# Editing a minibinder against a Hymenobacter DUF4844 protein

The surface this binder covers is a long, acidic loop and the helices beside it, together with the end of the target's chain and a short loop nearer its beginning. The target is a DUF4844 domain-containing protein from Hymenobacter, possibly one domain of it, and the binder has 73 residues. All structures and changes in binding described here are computed predictions, not observations.

Target sequence: MNGLIHKLEAYKSRDNFPVKEWANRGLMPSDDDIRQGMNLAVSEFADFLIAQISDGTIEPVDLQDKVQEYFDERDNYDFDTEEREYIVDVQCELVQLVGVNCGDLLF

Starting binder: MEVTARVRLVPGSPVPTLFIEFENGSGRVRPAFRKDARDIPLNRTVRARIRMEYVREVDGEPRYRILEVRPLN

Structure prediction before any mutation:
């Protein structure tokens, strides 16, 4: 439990969208303030996951449903389509840490 | 703004890819979320209306937010 929470918290304290990685997606990097908002979106999702697993009573199937509900309720309309996709790729890294199959989520 | 195009929505991991052929014959390839393209069948070319919003320019290139992709009746 503590090790898992530590891994999730690491996503809150790092740059998940470093300028030099955008070329791998065929993109010019978004401006600094936009990338800051993208990192905030990842941090908010990390906090959501930490809250779910810290409850200690959430069954694995219930976690899958909670994660799907999170994505159904958030549209990331502040970002362009390429930015939204990049955010989702990072969020998929987080769900895999908690045993959720990103391939079973609907985006 | 809205445009009419022929589109093909291809499953991706995790976000689908939308292949767009505009009426002038030019093409684009963009990510498109299933919730914004709910009625577009996967892996099949259909005529569609694409609703999108200009967001900003990055290095001389306009960037858009796809809001909805609907099949034409």
């Amino acid at each position: 439990m503590n090790g898992l929470i530590h891994k999730l918290e690491a996503y809150k304290s790092r740059d998940n969208f470093p300028v030099k990685e955008w070329a791998n997606r065929g993109l010019m990097p978004s401006d600094d303030d936009i990338r800051q908002g993208m990192n905030l979106a990842v941090s908010e999702f990390a906090d959501f996951l930490i809250a779910q697993i810290s409850d200690g009573t959430i069954e694995p199937v219930d976690l899958q449903d909670k994660v799907q509900e999170y994505f159904d309720e958030r549209d990331n309309y502040d970002f362009d389509t390429e930015e939204r996709e990049y955010i989702v790729d990072v969020q998929c890294e987080l769900v895999q840490l908690v045993g959720v199959n990103c391939g079973d989520l609907l985006f | 703004m809205e445009v009419t195009a022929r589109v093909r929505l291809v499953p991706g991991s995790p976000v689908p890819t939308l292949f767009i052929e505009f009426e002038n014959g030019s093409g684009r390839v963009r990510p498109a979320f299933r919730k914004d393209a709910r009625d577009i069948p996967l892996n099949r070319t259909v005529r569609a209306r694409i609703r999108m919003e200009y967001v900003r320019e990055v290095d001389g290139e306009p960037r858009y937010r796809i809001l909805e992709v609907r099949p034409l009746n």

Edits always refer to the binder. Each trial is built on, and compared with, the parent sequence, meaning the best design up to that point.

## Trial 1

The edit is R to I at position 34. This loop arginine lies against target F107, and their backbones share a hydrogen bond.

Predicted binding drops, and the model cannot place the binder reliably. Isoleucine retains the backbone groups, but its branching may distort the loop, and it removes a positive charge near an acidic target.

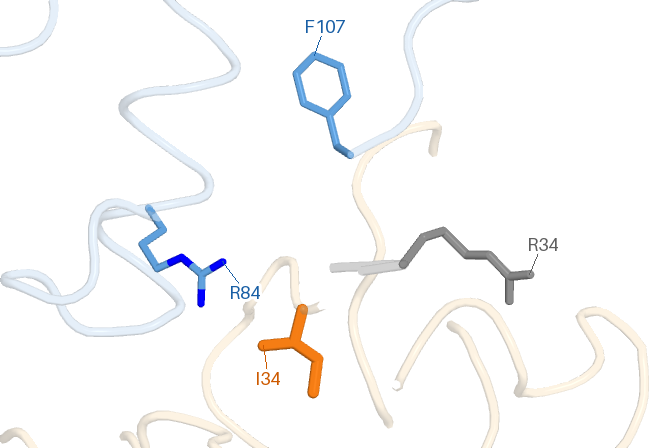
R to I at position 34, overlaid on the parent's pose near target R84 and F107, with the old side chain gray, the new one orange and target residues blue. Dashes in these pictures mark polar contacts in a single prediction; the text goes by what most predictions agree on, which may be fewer bonds.

## Trial 2

The edits are P to A at position 14, V to M at 15, R to Y at 56 and D to S at 59. Binder P14 rests on target V88, C92, C102 and F107, and binder V15 on target E85 and V88. The arginine touches target I34 and forms salt bridges with D80 and E83, while the aspartate meets target M28.

The predicted association seems to deteriorate, leaving the binding position uncertain. Disturbed hydrophobic packing and lost salt bridges are both plausible causes.

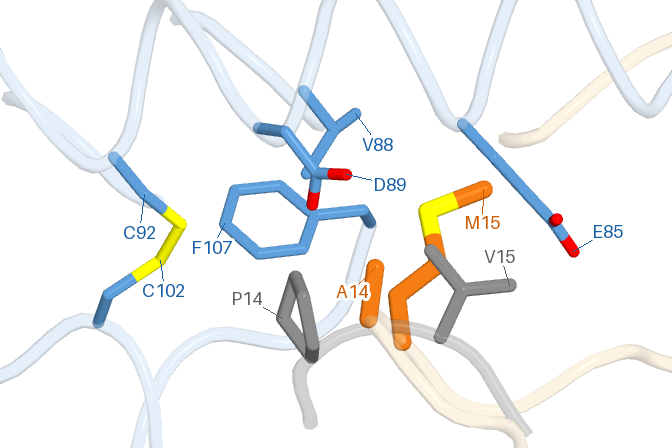
P to A at position 14 and V to M at 15, with target V88, C92, C102 and F107.

## Trial 3

The edit is K to R at position 35. The lysine hydrogen-bonds to the backbone of target R74 and sits near the like charge of target R84.

The binder is predicted to bind about as before, so the parent sequence stays. The arginine bonds to the backbone of target F71, and meets target F107 through packing and a backbone hydrogen bond. Either long, positive side chain apparently serves.

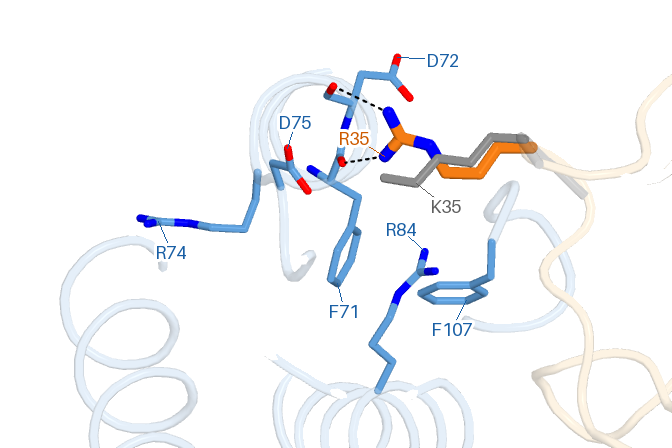
K to R at position 35, with target F71, R74, R84 and F107.

## Trial 4

The edit is Y to E at position 64. This strand residue makes a backbone-to-backbone hydrogen bond with target T81.

The model suggests the binder may well bind less avidly, and it finds no dependable placement. A backbone contact alone does not explain this. The ring may support the binder's own fold, or the acidic target may repel glutamate.

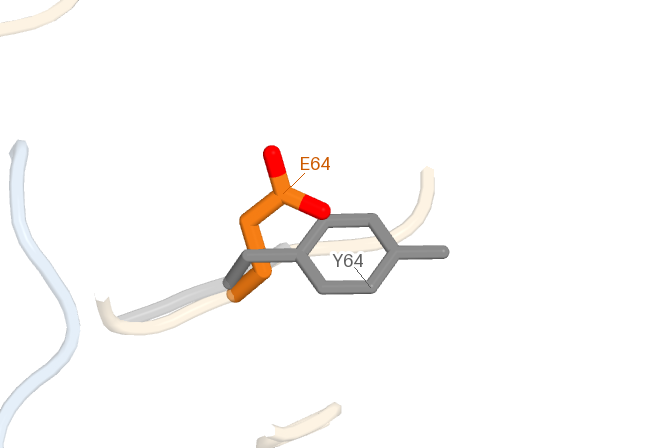
Y to E at position 64, with no target residue close enough to draw.

## Trial 5

The edits are P to K at position 14 and D to E at 36. The proline covers target V88, C92, C102 and F107, and the aspartate forms a salt bridge with target R84.

This binder is predicted to grip worse, with no settled position. Lysine seems poorly suited to that hydrophobic patch, although the longer acid could also contribute.

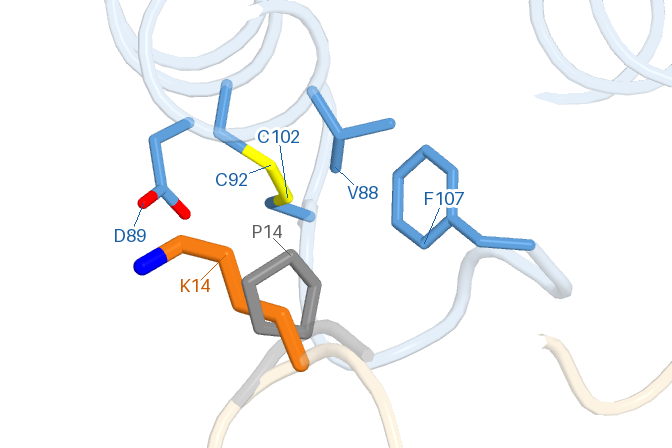
P to K at position 14, with target V88, C92, C102 and F107.

## Trial 6

The edit is R to S at position 30, a strand residue that forms a salt bridge with target E82.

Predicted binding rises, and this becomes the parent sequence. The serine only grazes target T81 and E82. Binder R65 gains a hydrogen bond to the backbone of target D78, while binder P14 loses target C102 and binder V15 loses target V88. A smaller side chain may let the strands settle more comfortably, repaying the lost salt bridge.

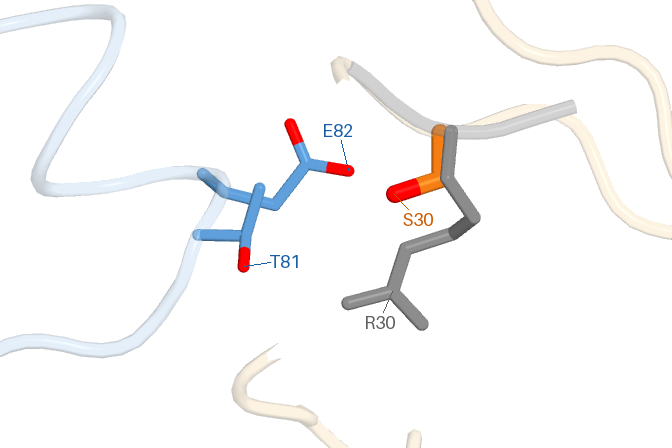
R to S at position 30, with target T81 and E82.

## Trial 7

The edit is R to E at position 38, a loop residue with no lasting target contact.

The computed association seems to deteriorate sharply, and the placement becomes unreliable. Direct contacts offer no explanation. Reversing the charge may repel the acidic target from a distance or unsettle the binder's loop.

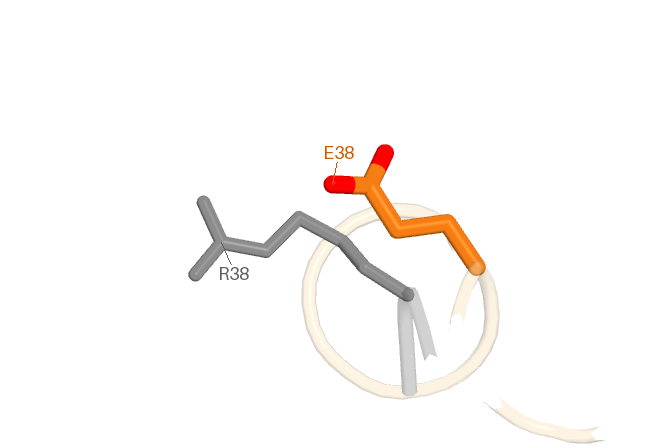
R to E at position 38, overlaid on the parent's pose, with no target residue close enough to draw.

## Trial 8

The edits are R to K at position 34, E to R at 53, V to Q at 58 and D to N at 59. The arginine makes a backbone hydrogen bond with target F107, the glutamate has no regular partner, and the valine and aspartate lie against target M28.

The binder is now predicted to bind more readily, and all four edits enter the parent sequence. Binder K34 keeps the backbone bond and touches target L106. Binder R53 lies along target Y77 and bonds to its backbone. Binder Q58 hydrogen-bonds to target S30 and the backbone of D31, while binder N59 only brushes target M28 and P29.

Elsewhere, binder R28 and K35 gain salt bridges to target E82 and D72 respectively, and binder R56 loses its bridge to target D80. The new polar contacts and more positive charge probably help, but no single edit can take the credit.

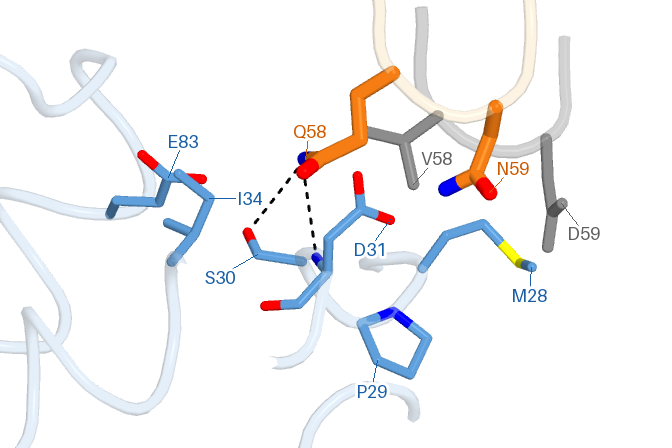
V to Q at position 58 and D to N at 59, with target M28, P29, S30 and D31.

## Trial 9

The edits are V to I at position 15, K to H at 34, R to E at 53 and Q to G at 58. The valine touches target E85 and F107, and the lysine target L106 and F107. The arginine bonds to target Y77, and the glutamine to target S30 and D31.

By prediction, the binder may well bind far less avidly, and its position is unresolved. Losing positive charge and hydrogen-bonding side chains together is a likely cause.

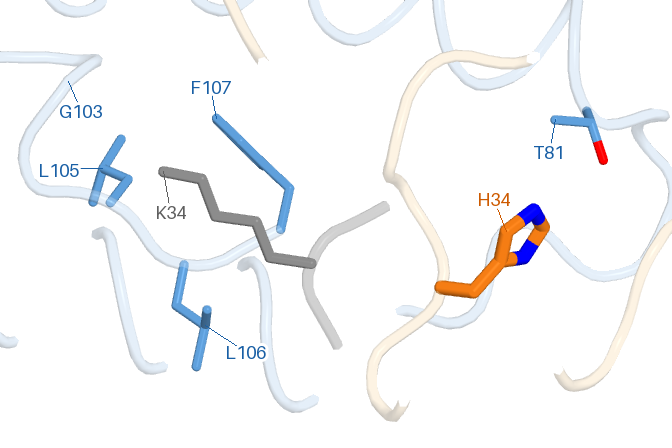
K to H at position 34, overlaid on the parent's pose, with target L106 and F107.

## Trial 10

The edits are S to R at position 30, D to N at 36, R to E at 53 and Q to V at 58. In that order, the old residues graze target T81 and E82, pair with target R84, bond to target Y77, and bond to target S30 and D31.

This binder's predicted grip is far worse, with no trustworthy placement. Three of the edits restore starting residues and probably undo earlier gains. The asparagine's effect cannot be separated from theirs.

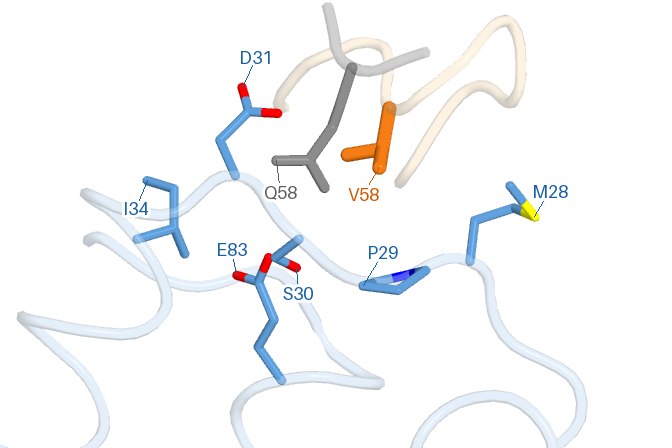
Q to V at position 58, with target M28, S30 and D31.

## Trial 11

The edit is F to L at position 33. This loop residue nestles against target R84, E85, V88 and F107.

Predicted binding drops steeply. Leucine reaches only target R84 and F107, and binder V15 also loses target F107. Being hydrophobic is apparently not enough here: the broad, flat ring seems necessary to span the site.

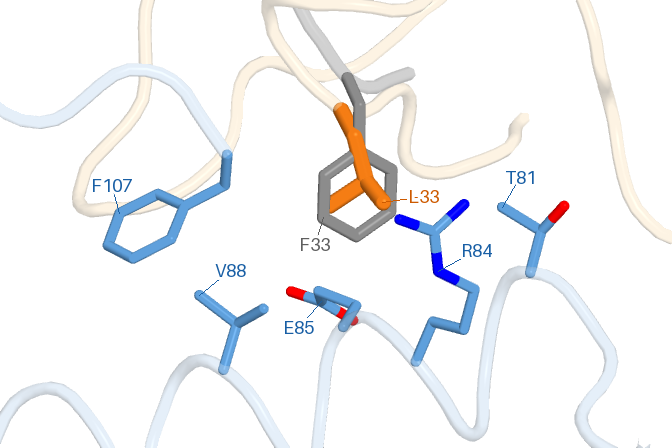
F to L at position 33, with target R84, E85, V88 and F107.

## Trial 12

The edits are S to G at position 13 and I to L at 66. The serine has no persistent target contact, and the isoleucine's backbone hydrogen-bonds to target T81.

The modelled association seems to improve, and both edits join the parent sequence. Leucine keeps the bond and also leans against target T81. Glycine makes no steady contact, while binder P14 loses target V88 and D89, and binder V15 loses target F107. A closer fit at the threonine or a more relaxed loop could explain the gain.

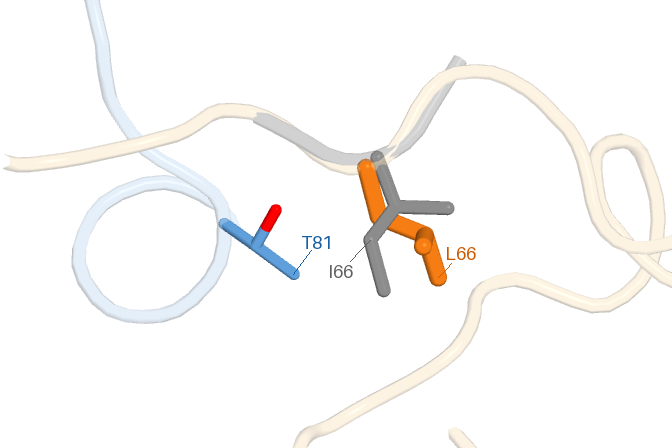
I to L at position 66, with target T81.

## Trial 13

The edits are P to D at position 16 and D to N at 36. The proline has no regular target partner, and the aspartate forms a salt bridge with target R84.

The binder is now expected to bind more readily, making this the parent sequence. Binder D16 has no steady contact, and binder N36 only skims target R84. Binder Y64 adds a backbone hydrogen bond to target T81, and binder R65 bonds to the backbone of target F79. The salt bridge appears dispensable, perhaps because the strand now sits better, though either edit could be responsible.

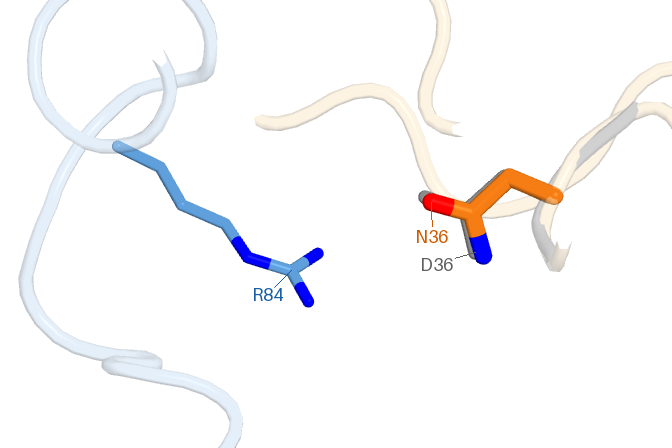
D to N at position 36, with target R84.

## Trial 14

The edits are K to R at position 34 and Q to V at 58. The lysine shares a backbone bond with target F107, and the glutamine bonds to target S30 and D31.

The prediction is that the binder may well bind less avidly. Arginine keeps the backbone bond and touches target L106, but valine makes only glancing contact with target M28 and P29. Binder N59 gains target M28, and binder R63 loses a salt bridge to target E82. The missing glutamine hydrogen bonds are the likeliest cause, although that edit is not isolated.

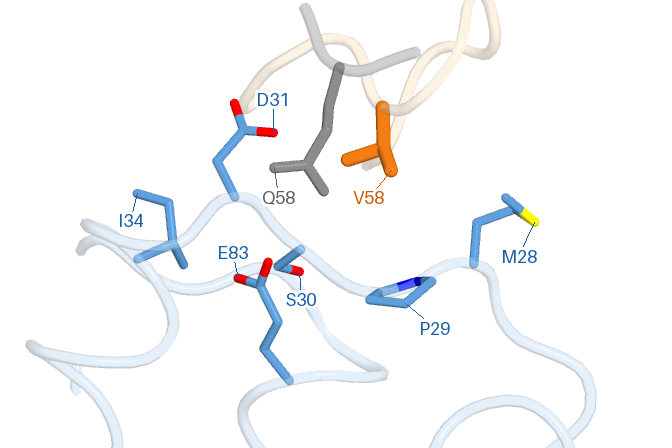
Q to V at position 58, with target M28, P29, S30 and D31.

## Trial 15

The edits are F to D at position 33 and R to M at 38. The ring contacts target T81, R84, E85, V88 and F107, while the arginine just reaches target L106.

This binder grips far worse in the model, which cannot settle on a placement. Aspartate probably leaves the ring's site unfilled and brings negative charge near target E85. Losing the arginine may add to the cost.

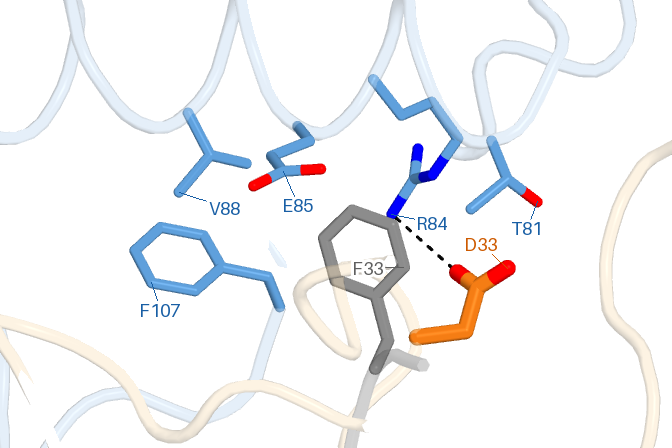
F to D at position 33, with target T81, R84, E85, V88 and F107.

## Trial 16

The edits are F to W at position 33, K to S at 35, V to I at 55 and R to M at 63. The ring sits between target T81, R84, E85, V88 and F107. The lysine pairs with target D72 and touches L106 and F107. The valine rests on target F79 and D80, and the arginine forms salt bridges with target D80 and E82.

Predicted binding drops heavily, and the arrangement is uncertain. Tryptophan may be too bulky, but the removed salt bridges could equally account for the loss.

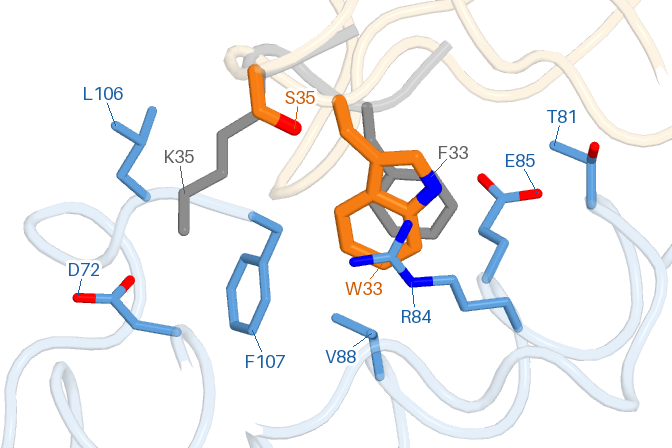
F to W at position 33 and K to S at 35, overlaid on the parent's pose, with target D72, R84, V88 and F107.

## Trial 17

The edits are F to K at position 33 and Y to Q at 64. The phenylalanine fills the site around target V88 and F107, and the tyrosine's backbone bonds to target T81.

The predicted association seems to deteriorate greatly, with no reliable placement. A flexible, charged lysine probably cannot reproduce the ring's packing, and replacing the tyrosine may also weaken its strand.

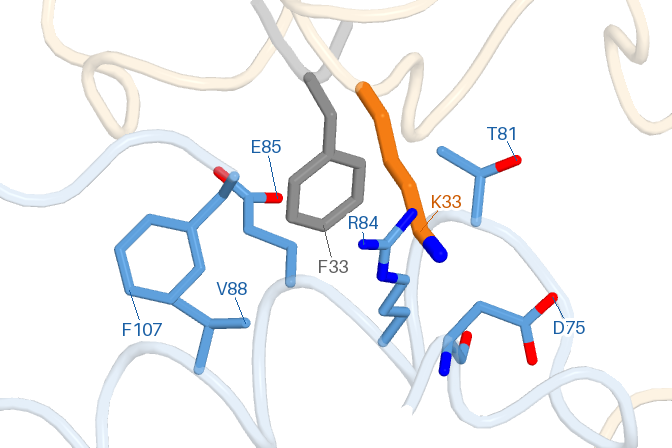
F to K at position 33, overlaid on the parent's pose, with target R84, E85, V88 and F107.

## Trial 18

The edits are V to K at position 15 and K to V at 35. The valine touches target E85. The lysine pairs with target D72, lies against L106 and F107, and shares a backbone bond with F107.

The binder is now predicted to bind much less readily, and its position is unclear. Net charge is unchanged, which suggests that the location of the charge, or the shape of these side chains, matters.

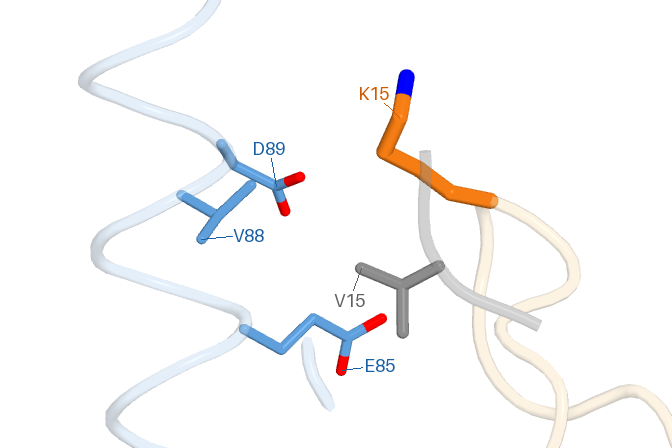
V to K at position 15, overlaid on the parent's pose, with target E85, V88 and D89.

## The final design

The best design comes from trial 13 and carries the edits of trials 6, 8, 12 and 13. It is predicted to bind far better than the starting binder, and its interface is modelled with confidence.

Final binder: MEVTARVRLVPGGPVDTLFIEFENGSGRVSPAFKKNARDIPLNRTVRARIRMRYVREQNGEPRYRLLEVRPLN

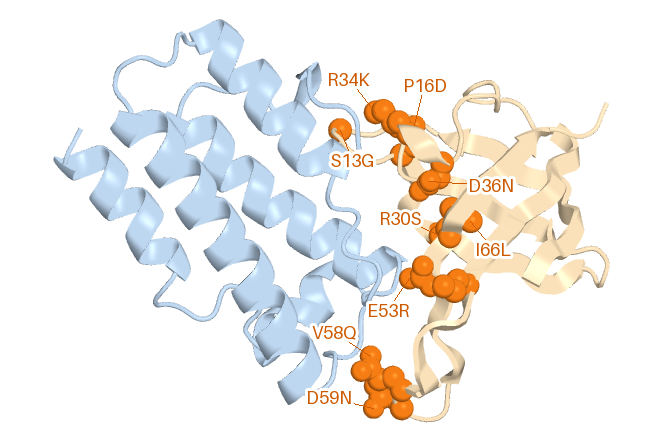
The final complex, with the target pale blue, the binder pale orange and side chains that differ from the start as orange spheres.

## What this target wants

The predictions favor a hydrophobic anchor around target V88 and F107. Binder F33 is its best-supported residue, since even leucine is a costly substitute. Binder P14 and V15 sit alongside it, although they are only ever changed together with other positions.

Around the anchor, the predictions favor long, positive side chains. Binder K35 pairs with target D72, binder R28, R56 and R63 meet the acids at target D80, E82 and E83, and binder R53 and R65 bond to the acidic loop's backbone. Binder Y64 and L66 hold target T81 through backbone hydrogen bonds, as binder K34 holds target F107. Polar Q58 appears to suit target S30 and D31.

Not every salt bridge is worth keeping: small S30 is preferred to arginine on the binder, and the best design has neutral N36. The predictions argue against replacing binder F33, putting isoleucine at position 34 or glutamate at 38 or 64, and stripping positive residues from the binding face.